# A nanobody against a staphylococcal glycerophosphoryl diester phosphodiesterase

The target is a glycerophosphoryl diester phosphodiesterase from Staphylococcus, possibly only one domain of it. The site is a polar surface, mostly loop, with a short helical edge. All structures and binding effects here are computed rather than measured, and they may be mistaken.

Target sequence: MKRVIGVGILSSILLSGCAPDMLNKKYLNIAHRGASGSTPEHTFVAYDKAIDLDAHYIEVDLQMTKDNKLIAMHDSKVDRTTDDTGYVKDKDFAQIKKLDAGSWFDKKYKNEKVPELAEILKKYYKKSNFYIETKNPEMYPGMDEKLVEELNNKVLLGKNKLKKVKL

Starting nanobody: DVQLVESGGGLVQPGGSLRLSCAASGDISIIFNTGWYRQAPGKQRELVATINSSGVINYADSVKGRFTISRDNAKNTVYLQMNSLRPEDTAVYYCNAKVRYGRGETYDYWGQGTLVTVSS

Co-folded model of the target and the binder:
């Protein structure tokens, strides 16, 4: 079975017929085909939709660019969810930001881009908890340190306003 | 279905130039990425250059500054201008087009290949 987004199968949370508020963002992304199937994964529209559906965690899978920017993407290659090919680690962030990250899902999302983690944290830090997973960490020496740096930045720490971050 | 026809290969001396062409026909509206790959004898096929529908270009490090990919949308043709050719550029060059028929499913179309030989 493919590893599911760092899911602990949090047994205390999903029961048959459980109340909507028992579902966190992570369980919504895994348990609800409609939420995960209605917008292109790891885009701002997908995160906005999950919040609109009362999810409490935004689940973010991280890859790292050649110039050490943390971005949201499940695969180590851009091929499946963008209009380009190749590994994230071989591309500068400026190249990644030009890619169409939505049309693979539906052409109406052609303007969706690959978000940077810093952008995600800035946009949602008052609106959601975060579940963050480092995908393929063996490919990215220093990724954990970069992640800690981003979580510790002046905006997030100085305001003490991140809800919860699970790793 | 998509058909790709390459042309422009041949024999050239080191330092010379060639221009490869790849004409696409058929259901071309679903192509989101086009490019060139090459395979030297005994080696694996490798990316040379790609261009997507938004104009984003990638080059292999070994060809940067020497090769230029371009596209003529009116002719549905992608070009590879190869300058300052070296013996290690000798390979069969394949045109590739990537399409999507369903959500998240990429399908590759390949041309038959055109041989480039760089030899004195």

Numbering is sequential along each chain, with no antibody scheme. The site comprises the target loop from Asp79 to Thr85, helical Gln95 and Lys98, and loop residues Lys91, Leu99, Asp100, Trp104, Phe105 and Lys107. Every mutation is made in the binder, on the best design so far, called the incumbent.

## The binder loops around target Asp83 and Phe105

On the matter of phenylalanine 32 to tyrosine with threonine 106 to serine, predicted binding improves. In CDR1, Tyr32 rests against target Asp83 as Phe32 did. In CDR3, Ser106 gives up a marginal contact with target Asp79, and binder Arg103 loses its hydrogen bond to the target Gly37 backbone. These contacts do not explain the gain. Both mutations are carried forward.

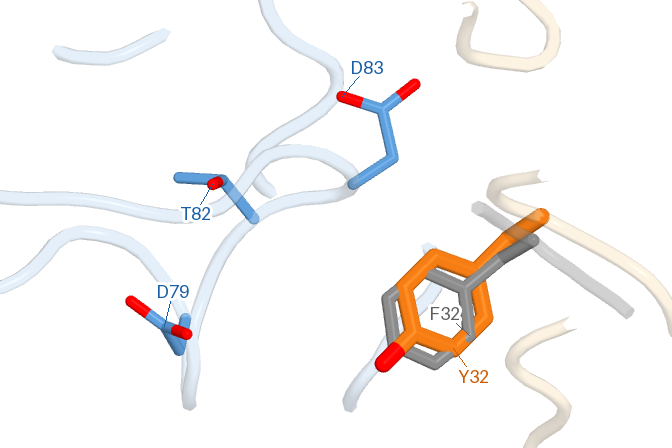
Phenylalanine 32 to tyrosine near target Asp79, Thr82 and Asp83, with the old side chain gray, the new one orange and target residues blue. Throughout, dashed lines are the polar contacts of just the one model drawn; the text goes by what most predictions agree on, which may be fewer bonds.

Tyrosine 32 to phenylalanine, serine 53 to threonine and arginine 103 to phenylalanine together give a large predicted impairment. No reliable binding arrangement emerges. Phe32 served in the starting design, so suspicion falls more on branching at CDR2 position 53, beside target Asp83, or on losing the flexible cation against target Phe105.

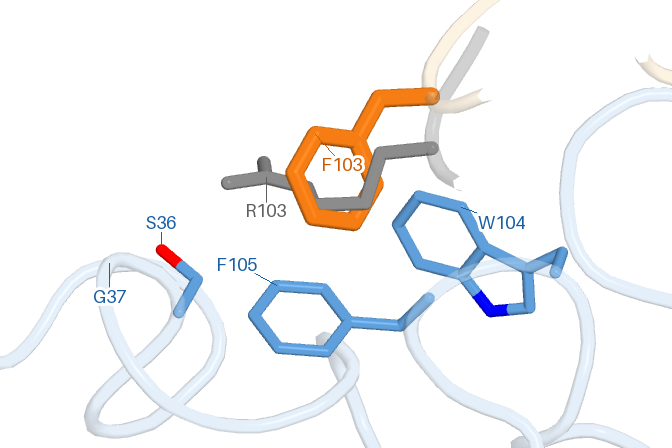
Arginine 103 to phenylalanine near target Gly37, Trp104 and Phe105.

If tyrosine 32 to serine with asparagine 58 to aspartate is tested, it is expected to fall far behind the incumbent. Its placement is unresolved. Serine removes the ring covering target Asp83. Binder Asn58, in CDR2, hydrogen-bonds to target Asp84 and Lys91, and a carboxylate might suit the lysine while repelling the aspartate.

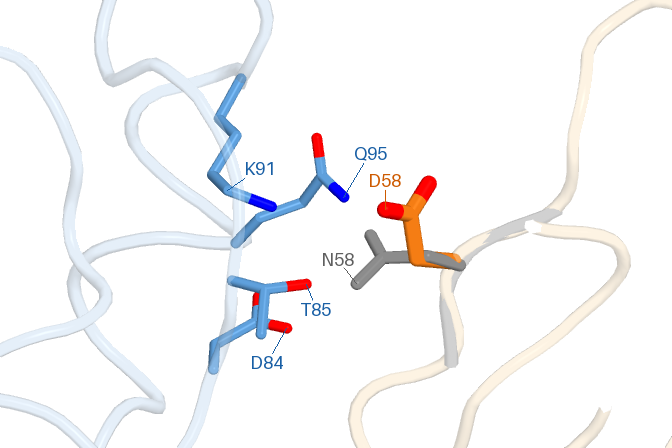
Asparagine 58 to aspartate, overlaid on the earlier pose, near target Asp84 and Lys91.

Combining asparagine 33 to glutamine, asparagine 58 to threonine and arginine 103 to phenylalanine reads as a large loss for predicted binding. The model finds no dependable fit. Glutamine may overshoot the hydrogen bond from CDR1 Asn33 to the target Asp83 backbone, and threonine may not span target Asp84 and Lys91, but neither effect is isolated.

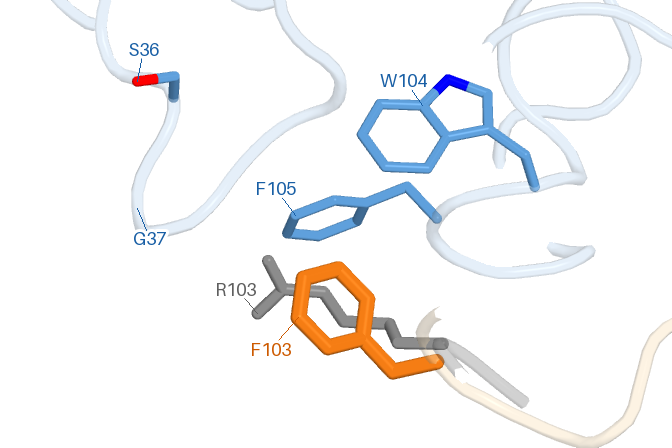
Arginine 103 to phenylalanine, overlaid on the earlier pose, near target Trp104 and Phe105.

In brief, serine 53 to leucine with arginine 103 to glutamine is predicted to be much worse. The complex is left undefined. Leucine puts hydrophobic bulk where serine grazes the charged target Asp83, while glutamine removes the positive charge beside the target Phe105 ring. Either could be costly.

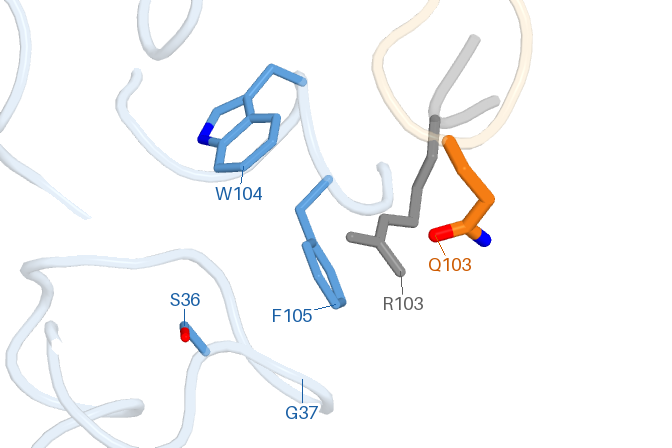
Arginine 103 to glutamine, overlaid on the earlier pose, near target Trp104 and Phe105.

The computed verdict on asparagine 33 to lysine, serine 54 to asparagine and arginine 103 to valine is greatly reduced binding. No credible pose remains. Lysine may be too long for the bond to the target Asp83 backbone, asparagine may crowd CDR2 near target Asp83 and Lys98, and valine may not reach target Phe105.

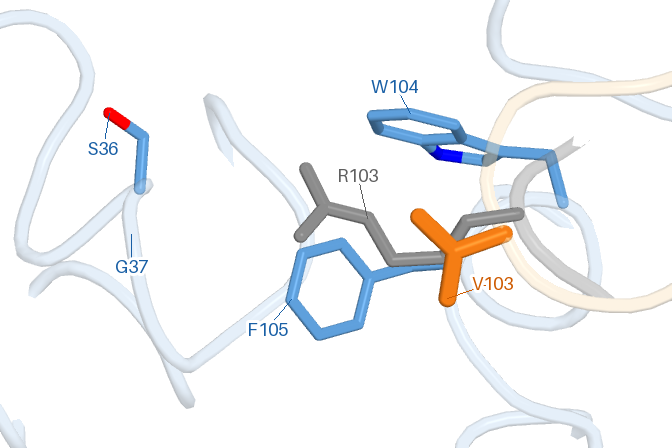
Arginine 103 to valine, overlaid on the earlier pose, near target Trp104 and Phe105.

With tyrosine 32 to serine and arginine 100 to serine, predicted binding suffers severely. The nanobody cannot be placed with confidence. Its CDR3 Arg100 hydrogen-bonds to the backbone of target Asp79, Arg80 and Thr82 and lies against Trp104. Serine lacks the reach and multiple donors for that role, although losing the ring at 32 may also contribute.

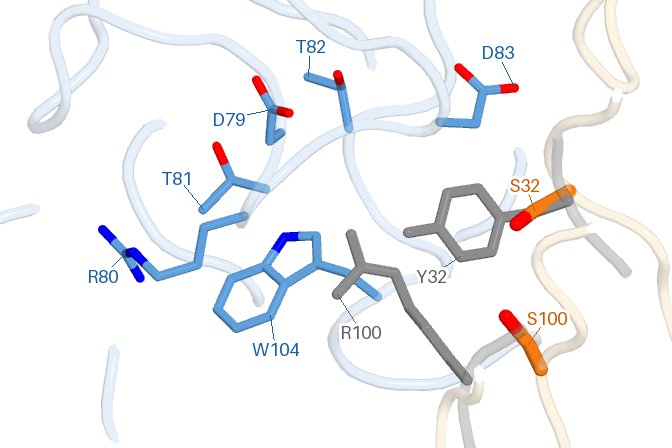
Arginine 100 to serine and tyrosine 32 to serine, overlaid on the earlier pose, near target Asp79, Arg80, Thr82, Asp83 and Trp104.

Tyrosine 32 to phenylalanine, serine 54 to arginine and arginine 103 to glutamate bring a large modelled impairment. The binding geometry is uncertain. Arginine could pair with target Asp83, but may be too bulky or too near target Lys98. Glutamate reverses the charge beside target Phe105, whose aromatic face would generally favor a cation.

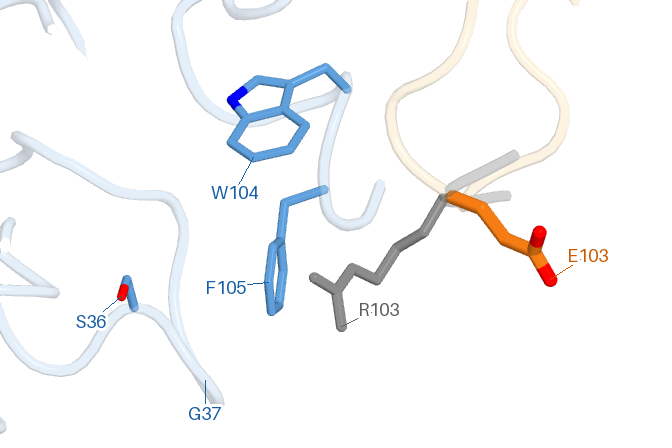
Arginine 103 to glutamate, overlaid on the earlier pose, near target Trp104 and Phe105.

## CDR2 and its neighbors along the aspartate loop

A design with asparagine 52 to glutamate and serine 54 to glycine is expected to trail the incumbent by far. It yields no trustworthy complex. Binder Asn52 packs against target Asp83 and hydrogen-bonds to both its backbone and side chain, so glutamate plausibly brings like charges together. Glycine also removes a nearby hydroxyl and may loosen the loop.

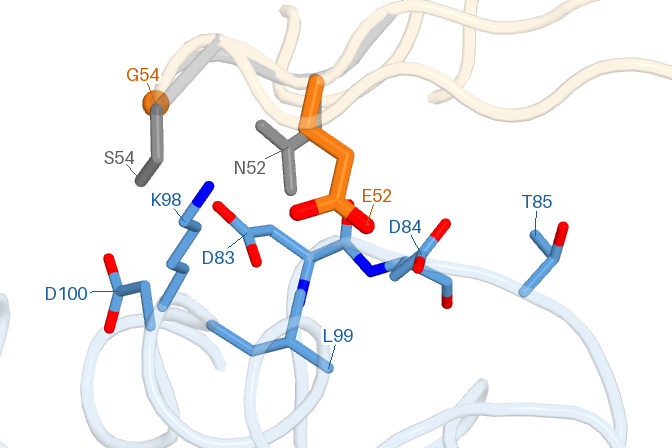
Asparagine 52 to glutamate and serine 54 to glycine, overlaid on the earlier pose, near target Asp83, Asp84 and Lys98.

Tyrosine 32 to aspartate with serine 53 to lysine amounts to a large predicted loss. No clear pose is found. Aspartate swaps the ring against target Asp83 for a potentially repulsive charge. Lysine offers the complementary charge but does not rescue the design, and its length may be a liability.

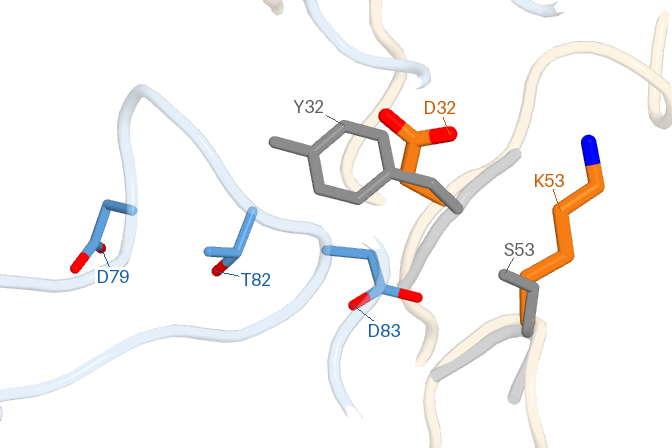
Tyrosine 32 to aspartate and serine 53 to lysine, overlaid on the earlier pose, near target Asp79, Thr82 and Asp83.

Summed up, serine 53 to threonine with lysine 98 to alanine is much worse in the prediction. The interface is unresolved. Alanine removes the long CDR3 side chain lying against target Thr85, while threonine again adds a branch beside target Asp83. Their effects cannot be separated.

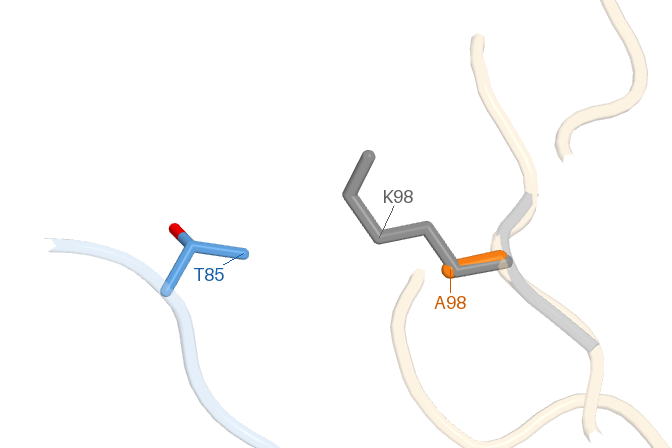
Binder lysine 98 to alanine, overlaid on the earlier pose, near target Thr85.

The verdict on asparagine 58 to arginine is reduced predicted binding. This single mutation is enough to leave the pose in doubt. A compact, neutral amide can donate to target Asp84 and accept from Lys91, whereas arginine only donates and may repel the lysine. That reading also fits the earlier designs with aspartate or threonine here.

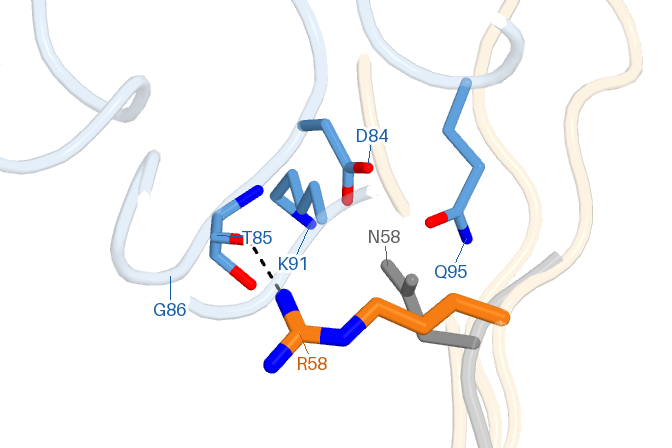
Asparagine 58 to arginine near target Asp84, Thr85, Lys91 and Gln95.

As for asparagine 33 to glycine, asparagine 52 to serine and valine 56 to serine, modelled binding suffers heavily. No convincing arrangement appears. Two amides that bond to target Asp83 are replaced at once, and CDR2 loses its nonpolar contact with target Lys98 and Leu99. No one mutation can be blamed.

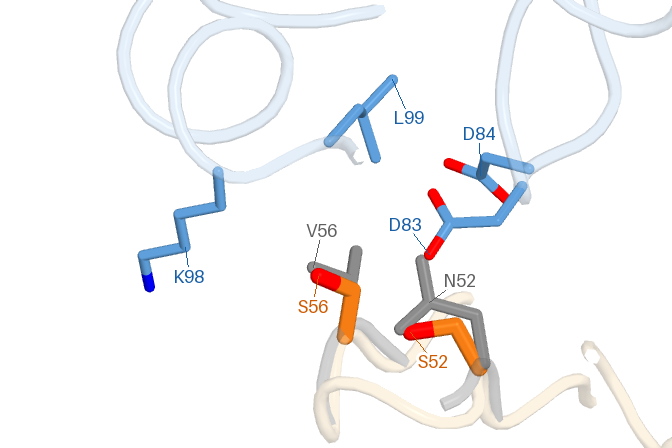
Valine 56 to serine and asparagine 52 to serine, overlaid on the earlier pose, near target Asp83, Lys98 and Leu99.

Asparagine 52 to serine alone gives a predicted improvement. Serine loses the bond to the target Asp83 backbone but keeps the side-chain bond and the packing. New hydrogen bonds join the backbone of binder Ser54 to target Asp83, and that of binder Ser29 to target Lys107. The smaller residue may let CDR2 settle around the carboxylate, which points to positions 33 or 56 in the preceding loss. This design becomes the incumbent.

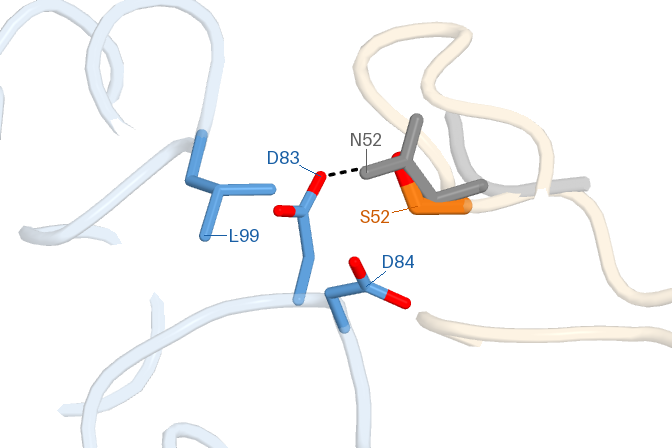
Asparagine 52 to serine near target Asp83, Asp84 and Leu99.

## Target Thr85, Asp83 and the flanking residues

If tyrosine 32 to phenylalanine, threonine 50 to asparagine and arginine 103 to lysine are tested together, they are expected to come out ahead of the incumbent. Phe32 still covers target Asp83. Binder Thr50 only brushed target Asp84, whereas the longer Asn50 hydrogen-bonds to Thr85. Lys103 stays against target Phe105 but loses a bond that arginine made to its backbone in the incumbent. The Thr85 bond is a plausible but unisolated source of the gain. All three mutations are kept.

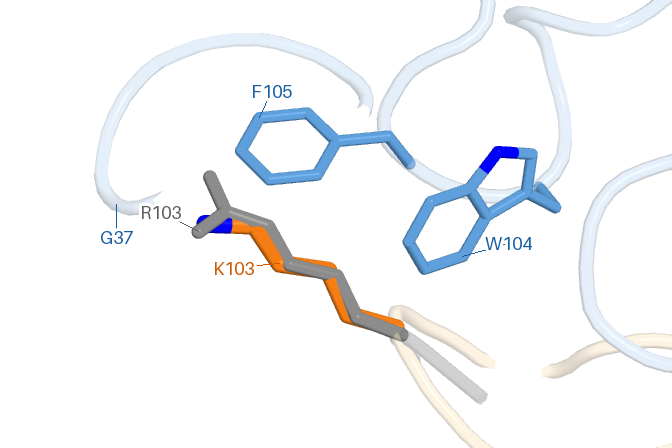
Arginine 103 to lysine near target Gly37, Trp104 and Phe105.

Phenylalanine 32 to tyrosine, serine 52 to asparagine and serine 53 to alanine together make little difference to predicted binding. The ring still meets target Asp83. In the incumbent, Ser52 only packs against that aspartate, and Asn52 adds a hydrogen bond, but binder positions 53 and 54 lose theirs. Binder Val56 and Asn58 gain contacts with target Gln95. The changes seem to offset one another, and the incumbent stays.

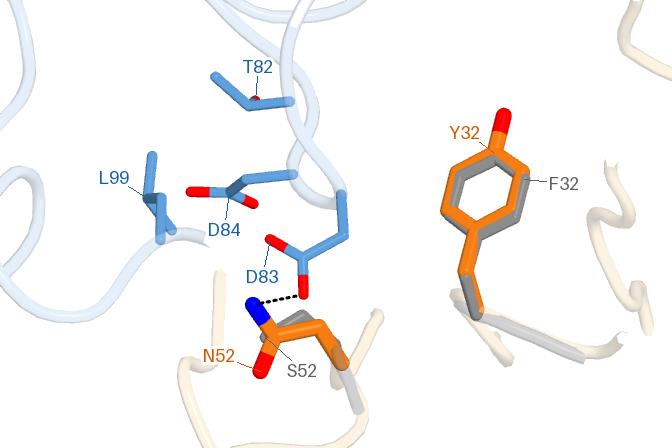
Serine 52 to asparagine and phenylalanine 32 to tyrosine, with the old binder overlaid on the new pose, near target Thr82, Asp83 and Asp84.

Put briefly, serine 53 to proline is predicted to be far worse. No reliable pose survives. Proline removes the hydroxyl bonded to target Asp83, but so did alanine in a design that held level. The likelier cause is proline's constrained backbone or its missing amide hydrogen.

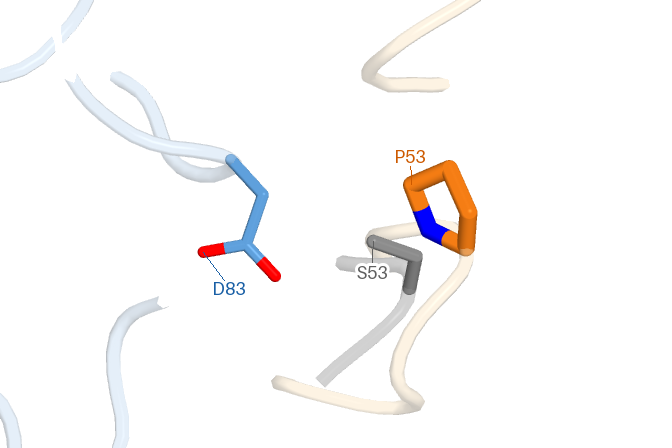
Serine 53 to proline near target Asp83.

The computed verdict on serine 29 to threonine, serine 54 to threonine and lysine 98 to arginine is reduced binding. In CDR1, position 29 still only grazes target Lys107. Thr54 keeps both bonds to target Asp83, packs against Asp83 and Asp100, and bonds to the target Lys98 backbone. Binder Arg98 trades packing on target Thr85 for a salt bridge to Asp79. Binder Ser53 also gains a backbone bond to target Asp83, and Val56 meets target Gln95. These added contacts do not explain the loss, and the incumbent stays.

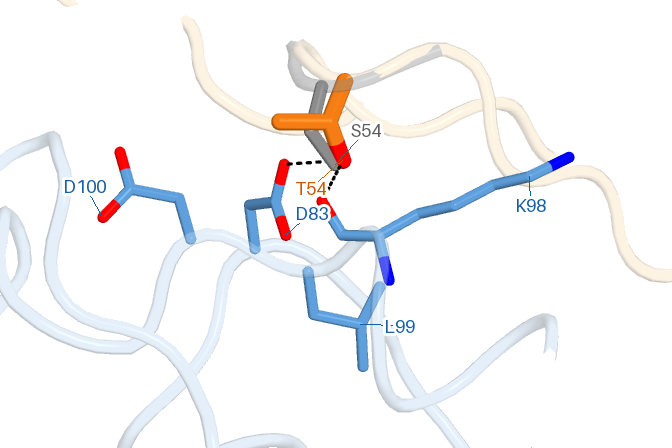
Serine 54 to threonine near target Asp83, Lys98, Leu99 and Asp100.

## The whole interface

The best design carries threonine 50 to asparagine, asparagine 52 to serine, arginine 103 to lysine and threonine 106 to serine, with position 32 back at phenylalanine. It is predicted to bind far better than the starting nanobody, although its interface is modelled with only moderate confidence.

Final nanobody: DVQLVESGGGLVQPGGSLRLSCAASGDISIIFNTGWYRQAPGKQRELVANISSSGVINYADSVKGRFTISRDNAKNTVYLQMNSLRPEDTAVYYCNAKVRYGKGESYDYWGQGTLVTVSS

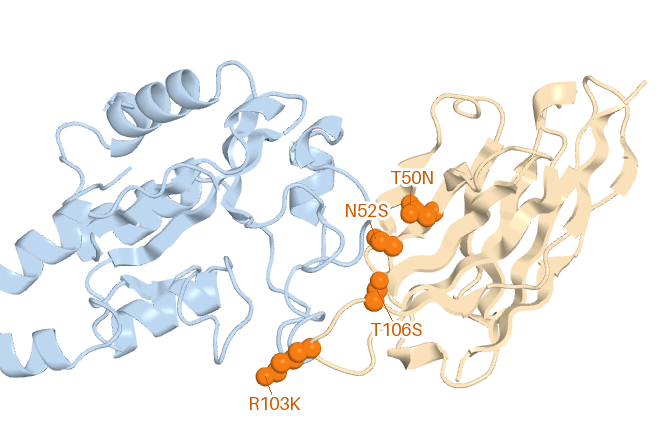
The final complex, with the target pale blue, the binder pale orange and side chains that differ from the start as orange spheres.

The predictions favor a binder that surrounds target Asp83 with an aromatic ring at 32, asparagine at 33 for the backbone bond, and small polar residues, preferably serines, at 52 to 54. Neutral amides suit the adjoining surface, with Asn50 meeting target Thr85 and Asn58 bridging target Asp84 and Lys91. Binder Val56 supplies nonpolar contact with target Lys98 and Leu99. In CDR3, the favored residues are long and cationic: Lys98 against target Thr85, Arg100 against the target loop backbone and Trp104, and lysine or arginine at 103 against target Phe105.

Proline at 53 and arginine at 58 are each disfavored on their own. Less certainly, because the evidence comes from combined mutations, the predictions argue against acidic residues facing target Asp83 or Asp84, added bulk at 53 and 54, and removal of the ring at 32 or the CDR3 cations. Extra contacts alone do not guarantee better predicted binding.